Target, a HicB-like antitoxin domain protein from Candidatus Falkowbacteria: MENKTFQINLIAEKEGGYTVTVPQLPGCVSYGKTIEEAKRNIQEAVSLHLANVKEHNKRDFKSIINKTVFSTVIEIKESCA

Starting antibody Fv, numbered sequentially along each chain: VH: EVQLQQSGAELVKPGASVKLSCTASGFSITYYYIHWVKQRPEKGLEWIGRINLYDGIIKYDPKFQDKATITADTSSNTAYLQLSSLTSEDTAVYYCAGSDYGGMEYWGQGTTLTVSS VL: DIQMTQSPASLSASVGETVTITCRASGNIYGQLAWYQQKQGKSPQLLVYNANNLADGVPSRFSGSGSGTQYSLKINSLQPEDFGSYYCQHYLAEPATFGGGTKLEIK

Folding the sequences together gives this model.
């Protein structure tokens, strides 16, 4: 079985730790005290969700795993209102 | 059709231990987080912890970490909550519940635990 | 740990009225929030998940909204079966704590 990769976004919190979001799964969010813990927690959540969806809704499963995601950056210019 | 069936009410002495069960029918517990939730009389809901049988990871609220032990048996499709060193503060209704990465969609009927001297 | 502050603690309303219950989180929970209904002597039941998604079988008079730290449950045109207790819960991180609850009583 081929592994599927998912992009994750890590957000450093002021109080410490990291919130993790998954662009391909907007409702799937996790948190960890370290980057490694956050990655492990989001991997757990994504893996369980994919197993559930694959078992119960194969159409949605295929939609999720077939989505192509690209990452880039944009420049935001400071403006005077 | 989809159901979480919990074990019956328990009356126990202080200092004893008890093991509550939660059996799923109509779905496999390996595809859900199975949570345990405490509700004391006229109190709100307290999250105890949860087990994920897909990867074997268990998480607890720190205040229950020395009180509660969560286990499961995939062959019987059953999750368990063991409570040790019981006191009157442990008298409550205990719920099991199943979730994906949303809220807890499936709830057991609750097990009433009474700890009395 | 993230704390959930739910208000009001109790609420009296008449059939046909519209009510709103709120939850405030002590930190951003990124929409990782559910609402539950619990009737006297019964198990909680999921109403809303991920802040604004209605659970299967829940009447459309229920709706959830909010983001960041502020979330609301709205019940339009109250029915007799809507009276009971309501709880919010976050699940961004463990422990996945509940709000203190709101008891909705018939006026």
């Amino acid at each position: 079985m081929e592994n599927k990769t998912f992009q994750i976004n890590l957000i450093a919190e002021k109080e410490g730790g990291y919130t993790v979001t998954v662009p391909q799964l907007p409702g799937c969010v996790s948190y960890g005290k370290t980057i490694e813990e956050a990655k492990r927690n989001i991997q757990e959540a994504v893996s369980l969700h994919l197993a559930n969806v694959k078992e119960h809704n194969k159409r949605d499963f295929k939609s999720i795993i077939n989505k192509t995601v690209f990452s880039t950056v944009i420049e935001i210019k400071e403006s005077c209102a | 059709e989809v159901q979480l069936q919990q074990s019956g009410a328990e009356l126990v002495k202080p200092g004893a231990s008890v093991k509550l069960s939660c059996t799923a029918s109509g779905f496999s517990i390996t595809y859900y987080y199975i949570h345990w939730v405490k509700q004391r009389p006229e109190k709100g809901l307290e999250w105890i912890g949860r087990i994920n049988l897909y990867d074997g990871i268990i998480k607890y609220d720190p205040k229950f970490q020395d009180k509660a032990t969560i286990t499961a048996d995939t062959s019987s499709n059953t999750a368990y909550l063991q409570l040790s060193s019981l006191t009157s503060e442990d008298t409550a209704v205990y719920y099991c519940a199943g979730s994906d990465y949303g809220g807890m969609e499936y709830w057991g009927q609750g097990t009433t635990l009474t700890v009395s001297s | 740990d993230i704390q959930m502050t739910q208000s009001p603690a109790s609420l009296s309303a008449s059939v046909g009225e519209t009510v709103t219950i709120t939850c405030r989180a002590s930190g951003n929970i990124y929409g990782q929030l559910a609402w539950y209904q619990q009737k006297q002597g019964k198990s909680p039941q999921l109403l809303v998940y991920n802040a604004n998604n209605l659970a299967d079988g829940v009447p459309s008079r229920f709706s959830g909204s909010g983001s960041g730290t502020q979330y609301s449950l709205k019940i339009n045109s109250l029915q007799p079966e809507d009276f009971g207790s309501y709880y919010c819960q976050h699940y961004l991180a463990e422990p996945a704590t509940f709000g203190g609850g709101t008891k909705l009583e018939i006026k």

The site spans a target helix (Glu44 to His56), strands (Ile11, Glu13, Thr19, Val29, Tyr31) and a loop (Gly27, Cys28). The heavy chain mainly faces the helix, the light chain the strands. All structures and mutation effects here are computed rather than measured. Each candidate is compared with the reference, the best design so far.

## Candidate 1

What does lysine in place of light Gln32 do?

Prediction: It underperforms in silico. In CDR-L1, glutamine hydrogen-bonds to the target's Gly27 backbone and touches Val29. Lysine yields no reliable pose; its charge may suit this uncharged patch poorly.

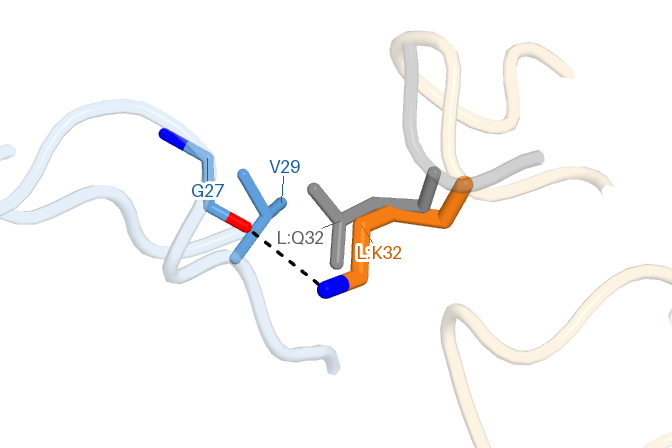
Lysine (orange) replaces light Gln32 (gray) near target Gly27 and Val29 (blue). Each close-up shows one of several predicted models, with close polar atoms joined by dashes; the text counts only contacts that most of the models share.

## Candidate 2

How does phenylalanine in place of heavy Tyr32 fare?

Prediction: Predicted binding is weaker, with an uncertain pose. This CDR-H1 tyrosine hydrogen-bonds to target Asn52 and rests against His56. Phenylalanine keeps the ring, suggesting that the missing hydroxyl matters.

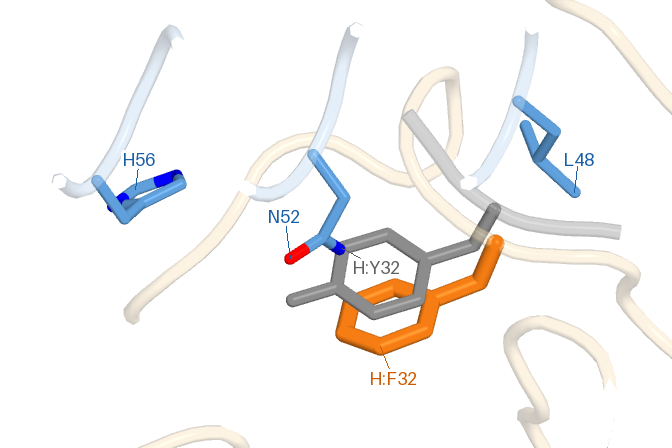
Phenylalanine replaces heavy Tyr32 near target Asn52 and His56.

## Candidate 3

What about tryptophan in place of heavy Tyr31, with phenylalanine in place of light Leu92?

Prediction: The pair scores far below the reference. The tyrosine lies along target Ala51, Asn52, Glu55 and His56, hydrogen-bonding to Asn52 and Glu55; the CDR-L3 leucine meets target Val29. Either bulkier replacement might crowd the interface, but no dependable pose emerges.

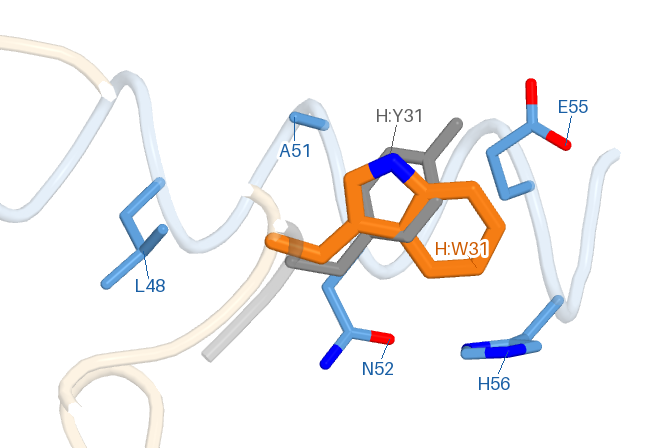
Tryptophan replaces heavy Tyr31 near target Ala51, Asn52, Glu55 and His56.

## Candidate 4

And proline in place of light Leu92?

Prediction: It is predicted to impair binding severely, leaving the pose unresolved. Proline may distort CDR-L3 or fall short of target Val29, which leucine reaches.

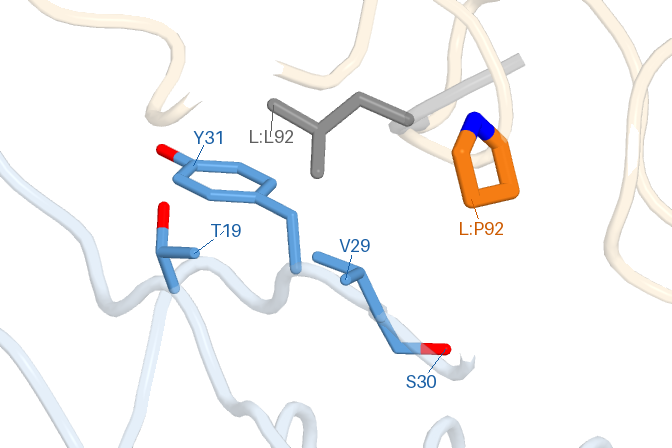
Proline replaces light Leu92 near target Val29 and Tyr31.

## Candidate 5

What follows from lysine in place of heavy Asn52 and glutamate in place of heavy Asp55?

Prediction: Predicted binding is much weaker, without a trustworthy pose. In CDR-H2, asparagine hydrogen-bonds to target Glu44 and touches Leu48, while aspartate sits beside Glu44's like charge. Lysine may be too long, and glutamate keeps the negative charge; their effects are inseparable.

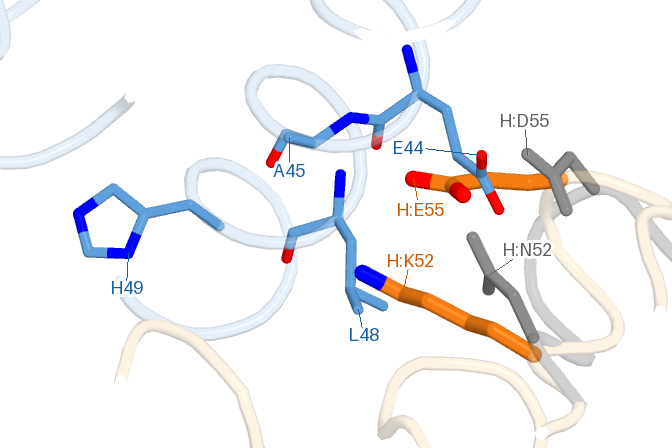
Heavy Lys52 and Glu55, overlaid on the reference pose, near target Glu44 and Leu48.

## Candidate 6

How do glutamine in place of heavy Arg50 and methionine in place of light Leu92 fare?

Prediction: They underperform badly in silico, with no clear pose. Neutral glutamine cannot reproduce arginine's salt bridge to target Glu44. That is a plausible cause, though methionine also changes the side chain facing target Val29.

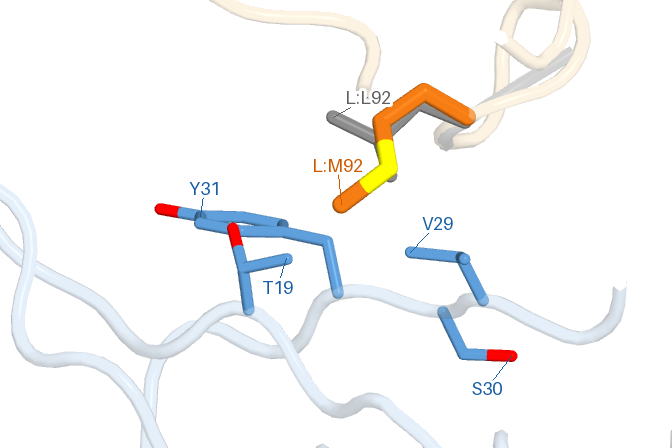
Light Met92, overlaid on the reference pose, near target Val29 and Tyr31.

## Candidate 7

What about serine in place of heavy Asp100, with tyrosine in place of light Gln32?

Prediction: This candidate scores far below the reference and cannot be placed reliably. The CDR-H3 aspartate hydrogen-bonds to target His49 and touches Asn52. Serine may be too short for that, or tyrosine too large beside target Gly27.

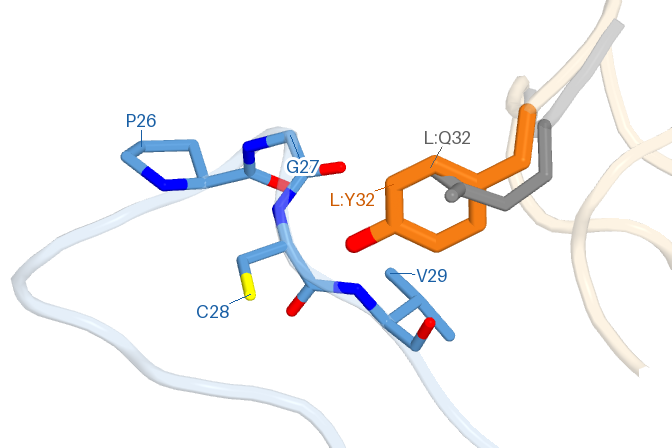
Light Tyr32, overlaid on the reference pose, near target Gly27 and Val29.

## Candidate 8

What do arginine in place of light Tyr30 and serine in place of light Ala93 do?

Prediction: The pair outperforms in silico and becomes the reference. Arginine retains tyrosine's packing against target Ile11 and Thr19 and turns the hydrogen bond with Glu13 into a salt bridge. Serine, like alanine, touches target Tyr31. Light Leu92 leaves target Val29, and heavy Asp55 stops packing against target Glu44. The charge pairing may explain the gain, but neither mutation is tested alone.

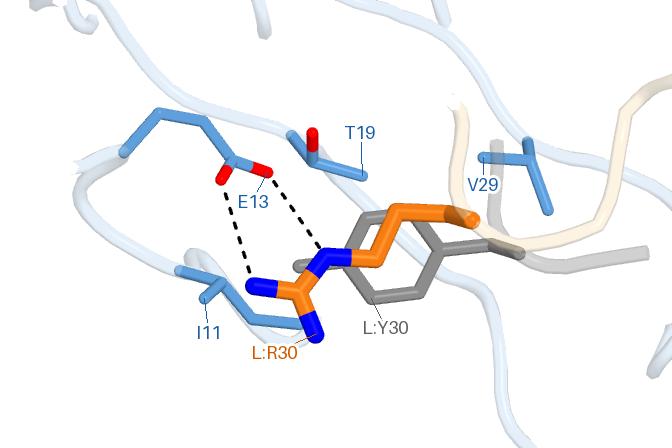
Arginine replaces light Tyr30 near target Ile11, Glu13 and Thr19.

## Candidate 9

How does valine in place of heavy Leu53 fare?

Prediction: It scores level with the reference, which stays. Neither side chain consistently touches the target, and heavy Asp100 loses contact with target Asn52 at no evident cost.

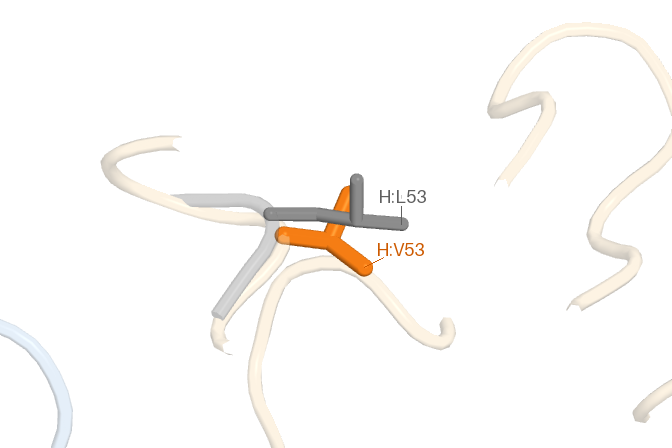
Valine replaces heavy Leu53, with no target residue close enough to draw.

## Candidate 10

What about serine in place of heavy Thr30 and isoleucine in place of heavy Tyr33?

Prediction: Predicted binding is far weaker. Before and after, heavy position 30 grazes target Leu48 and position 33 presses against it. However, heavy Tyr32, Asn52 and Ile57 lose their packing on target His56, Leu48 and Glu44, respectively. Tyrosine's ring may brace these neighbours, though serine could contribute to the loss.

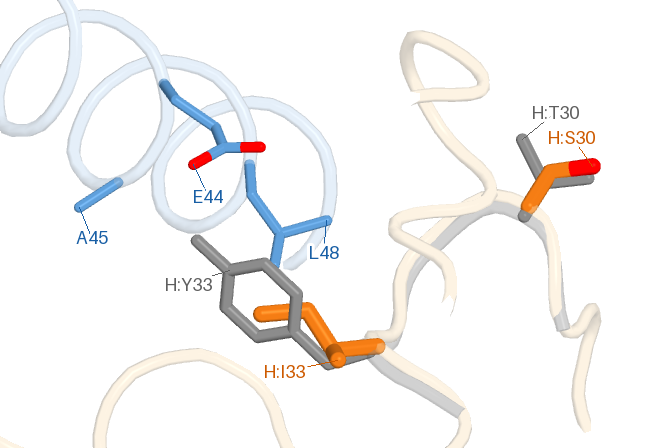
Heavy Ser30 and Ile33 near target Glu44 and Leu48.

## Candidate 11

What follows from asparagine in place of both light Arg30 and light Leu92?

Prediction: The pair is predicted to impair binding greatly, and the pose is uncertain. Asparagine cannot form arginine's salt bridge with target Glu13, and offers less nonpolar surface than leucine, which now rests on target Tyr31. Either loss could matter.

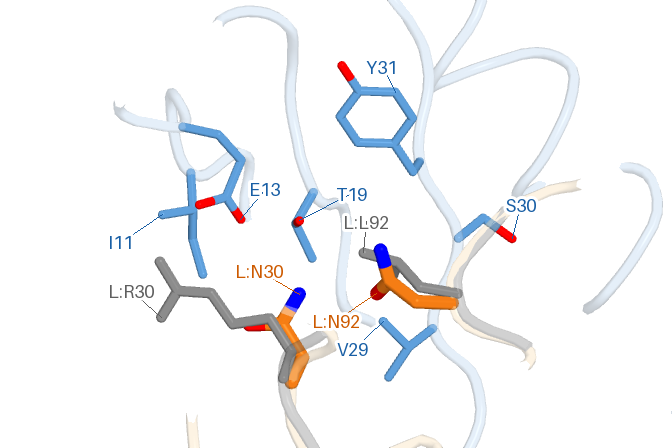
Light Asn30 and Asn92, overlaid on the reference pose, near target Glu13 and Tyr31.

## Candidate 12

What does tyrosine in place of light Gln32 do alone?

Prediction: It underperforms heavily in silico, with no credible pose. Glutamine now just packs against target Val29. Together with the lysine result, this suggests a spot that accepts neither a bulky ring nor a long, charged side chain.

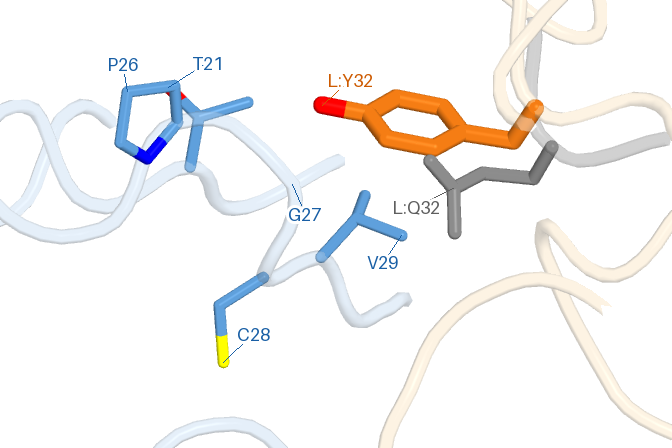
Tyrosine replaces light Gln32 near target Gly27 and Val29.

## Candidate 13

How do lysine in place of heavy Tyr101 and threonine in place of light Asn53 fare?

Prediction: They score above the reference, and both are carried forward. In CDR-H3, lysine touches target Gly27 and His49, as tyrosine does. Light position 53, in CDR-L2, makes no lasting contact either way. The contacts leave this gain unexplained.

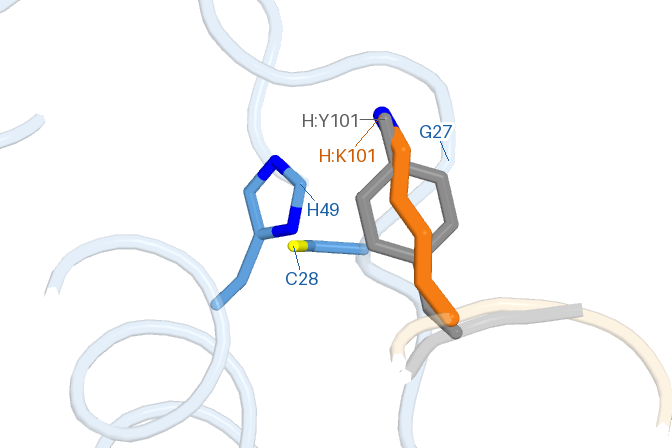
Lysine replaces heavy Tyr101 near target Gly27, Cys28 and His49.

## Candidate 14

What about serine in place of heavy Tyr32?

Prediction: Predicted binding is weaker. Tyrosine reaches target His56, whereas serine only brushes Leu48. A hydroxyl without the ring's reach appears insufficient.

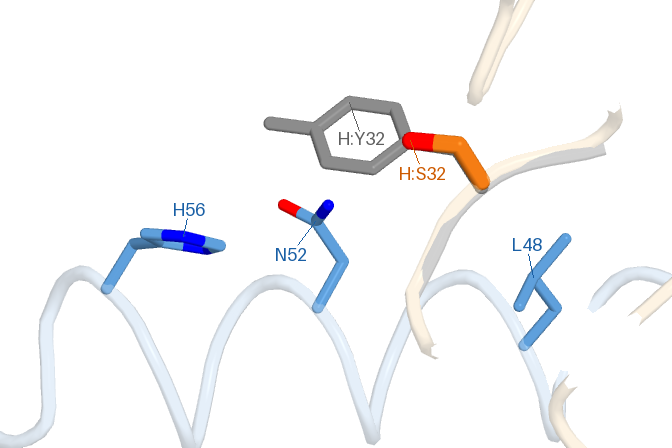
Serine replaces heavy Tyr32 near target Leu48 and His56.

## Candidate 15

And glutamate in place of heavy Asp100?

Prediction: Predicted binding is essentially unchanged, so aspartate stays. Both acids hydrogen-bond to target His49 and touch Asn52. Glutamate adds packing against His49 without apparent benefit.

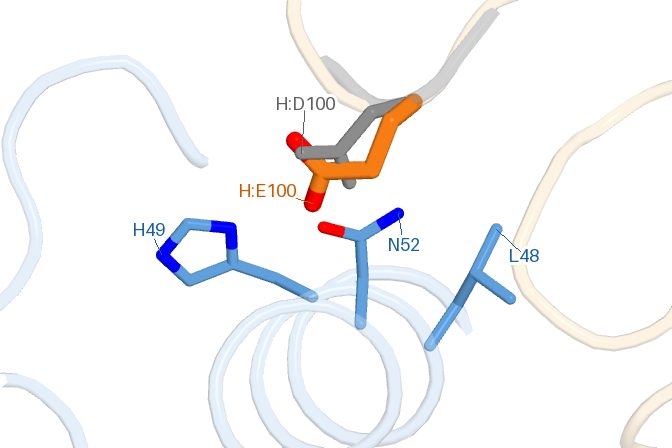
Glutamate replaces heavy Asp100 near target His49 and Asn52.

## Candidate 16

What does aspartate in place of heavy Tyr32 do?

Prediction: It scores far below the reference, with no reliable pose. Aspartate removes the ring that meets target His56 and adds a charge, which may be costly to bury against the helix.

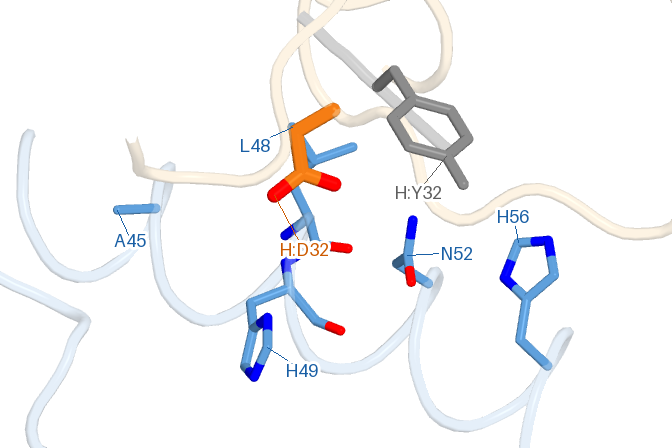
Heavy Asp32, overlaid on the reference pose, near target Asn52 and His56.

## Candidate 17

How does leucine in place of heavy Asp55 fare?

Prediction: It is predicted to improve binding and becomes the reference. Aspartate holds a negative charge near target Glu44; leucine packs against that residue, probably relieving repulsion. Heavy Asn52 also gains packing on target Glu44, while heavy Tyr31 loses its hydrogen bond to target Glu55.

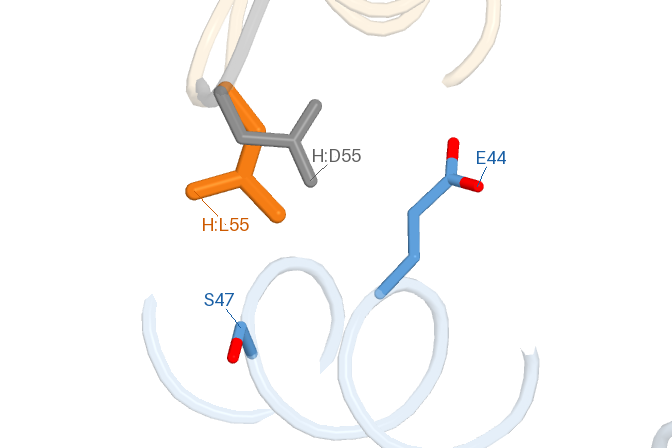
Leucine replaces heavy Asp55 near target Glu44 and Ser47.

## The final design

The best design is candidate 17: VH: EVQLQQSGAELVKPGASVKLSCTASGFSITYYYIHWVKQRPEKGLEWIGRINLYLGIIKYDPKFQDKATITADTSSNTAYLQLSSLTSEDTAVYYCAGSDKGGMEYWGQGTTLTVSS VL: DIQMTQSPASLSASVGETVTITCRASGNIRGQLAWYQQKQGKSPQLLVYNANTLADGVPSRFSGSGSGTQYSLKINSLQPEDFGSYYCQHYLSEPATFGGGTKLEIK

It carries heavy Leu55 and Lys101 and light Arg30, Thr53 and Ser93. It scores far above the start, and its predicted interface is moderately confident.

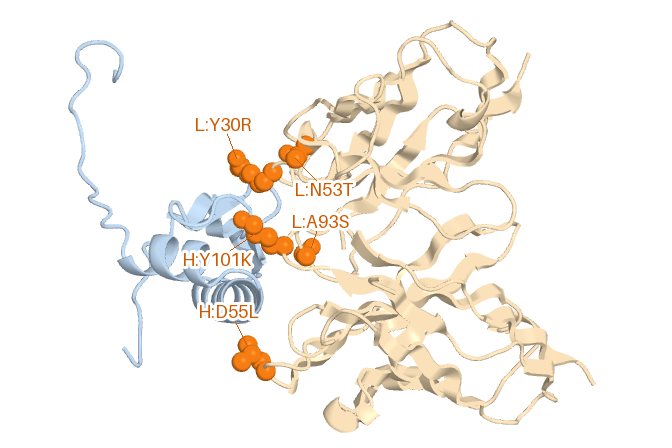
The final complex, with the target pale blue, the binder pale orange and mutated side chains as orange spheres.

## What the target wants

Along the helix, the predictions favor surrounding target Glu44 with a positive charge (heavy Arg50), a hydrogen-bond donor (heavy Asn52) and nonpolar side chains (heavy Leu55 and Ile57). Heavy tyrosines 31, 32, 33 and 54 cover the stretch from target Ser47 to His56. Either acid at heavy 100 suits target His49, with heavy Lys101 alongside.

On the strands, they favor light Arg30 opposite target Glu13, light Gln32 against target Val29, and light Leu92 and Ser93 against target Tyr31. Support for heavy Tyr31, Tyr33, Arg50, Asn52 and Lys101 and light Arg30 and Ser93 comes from paired mutations, and heavy Tyr54 and Ile57 are untested.

The predictions argue against an acid at heavy 55, lysine or tyrosine at light 32, proline at light 92, and giving up either the ring or the hydroxyl of heavy Tyr32.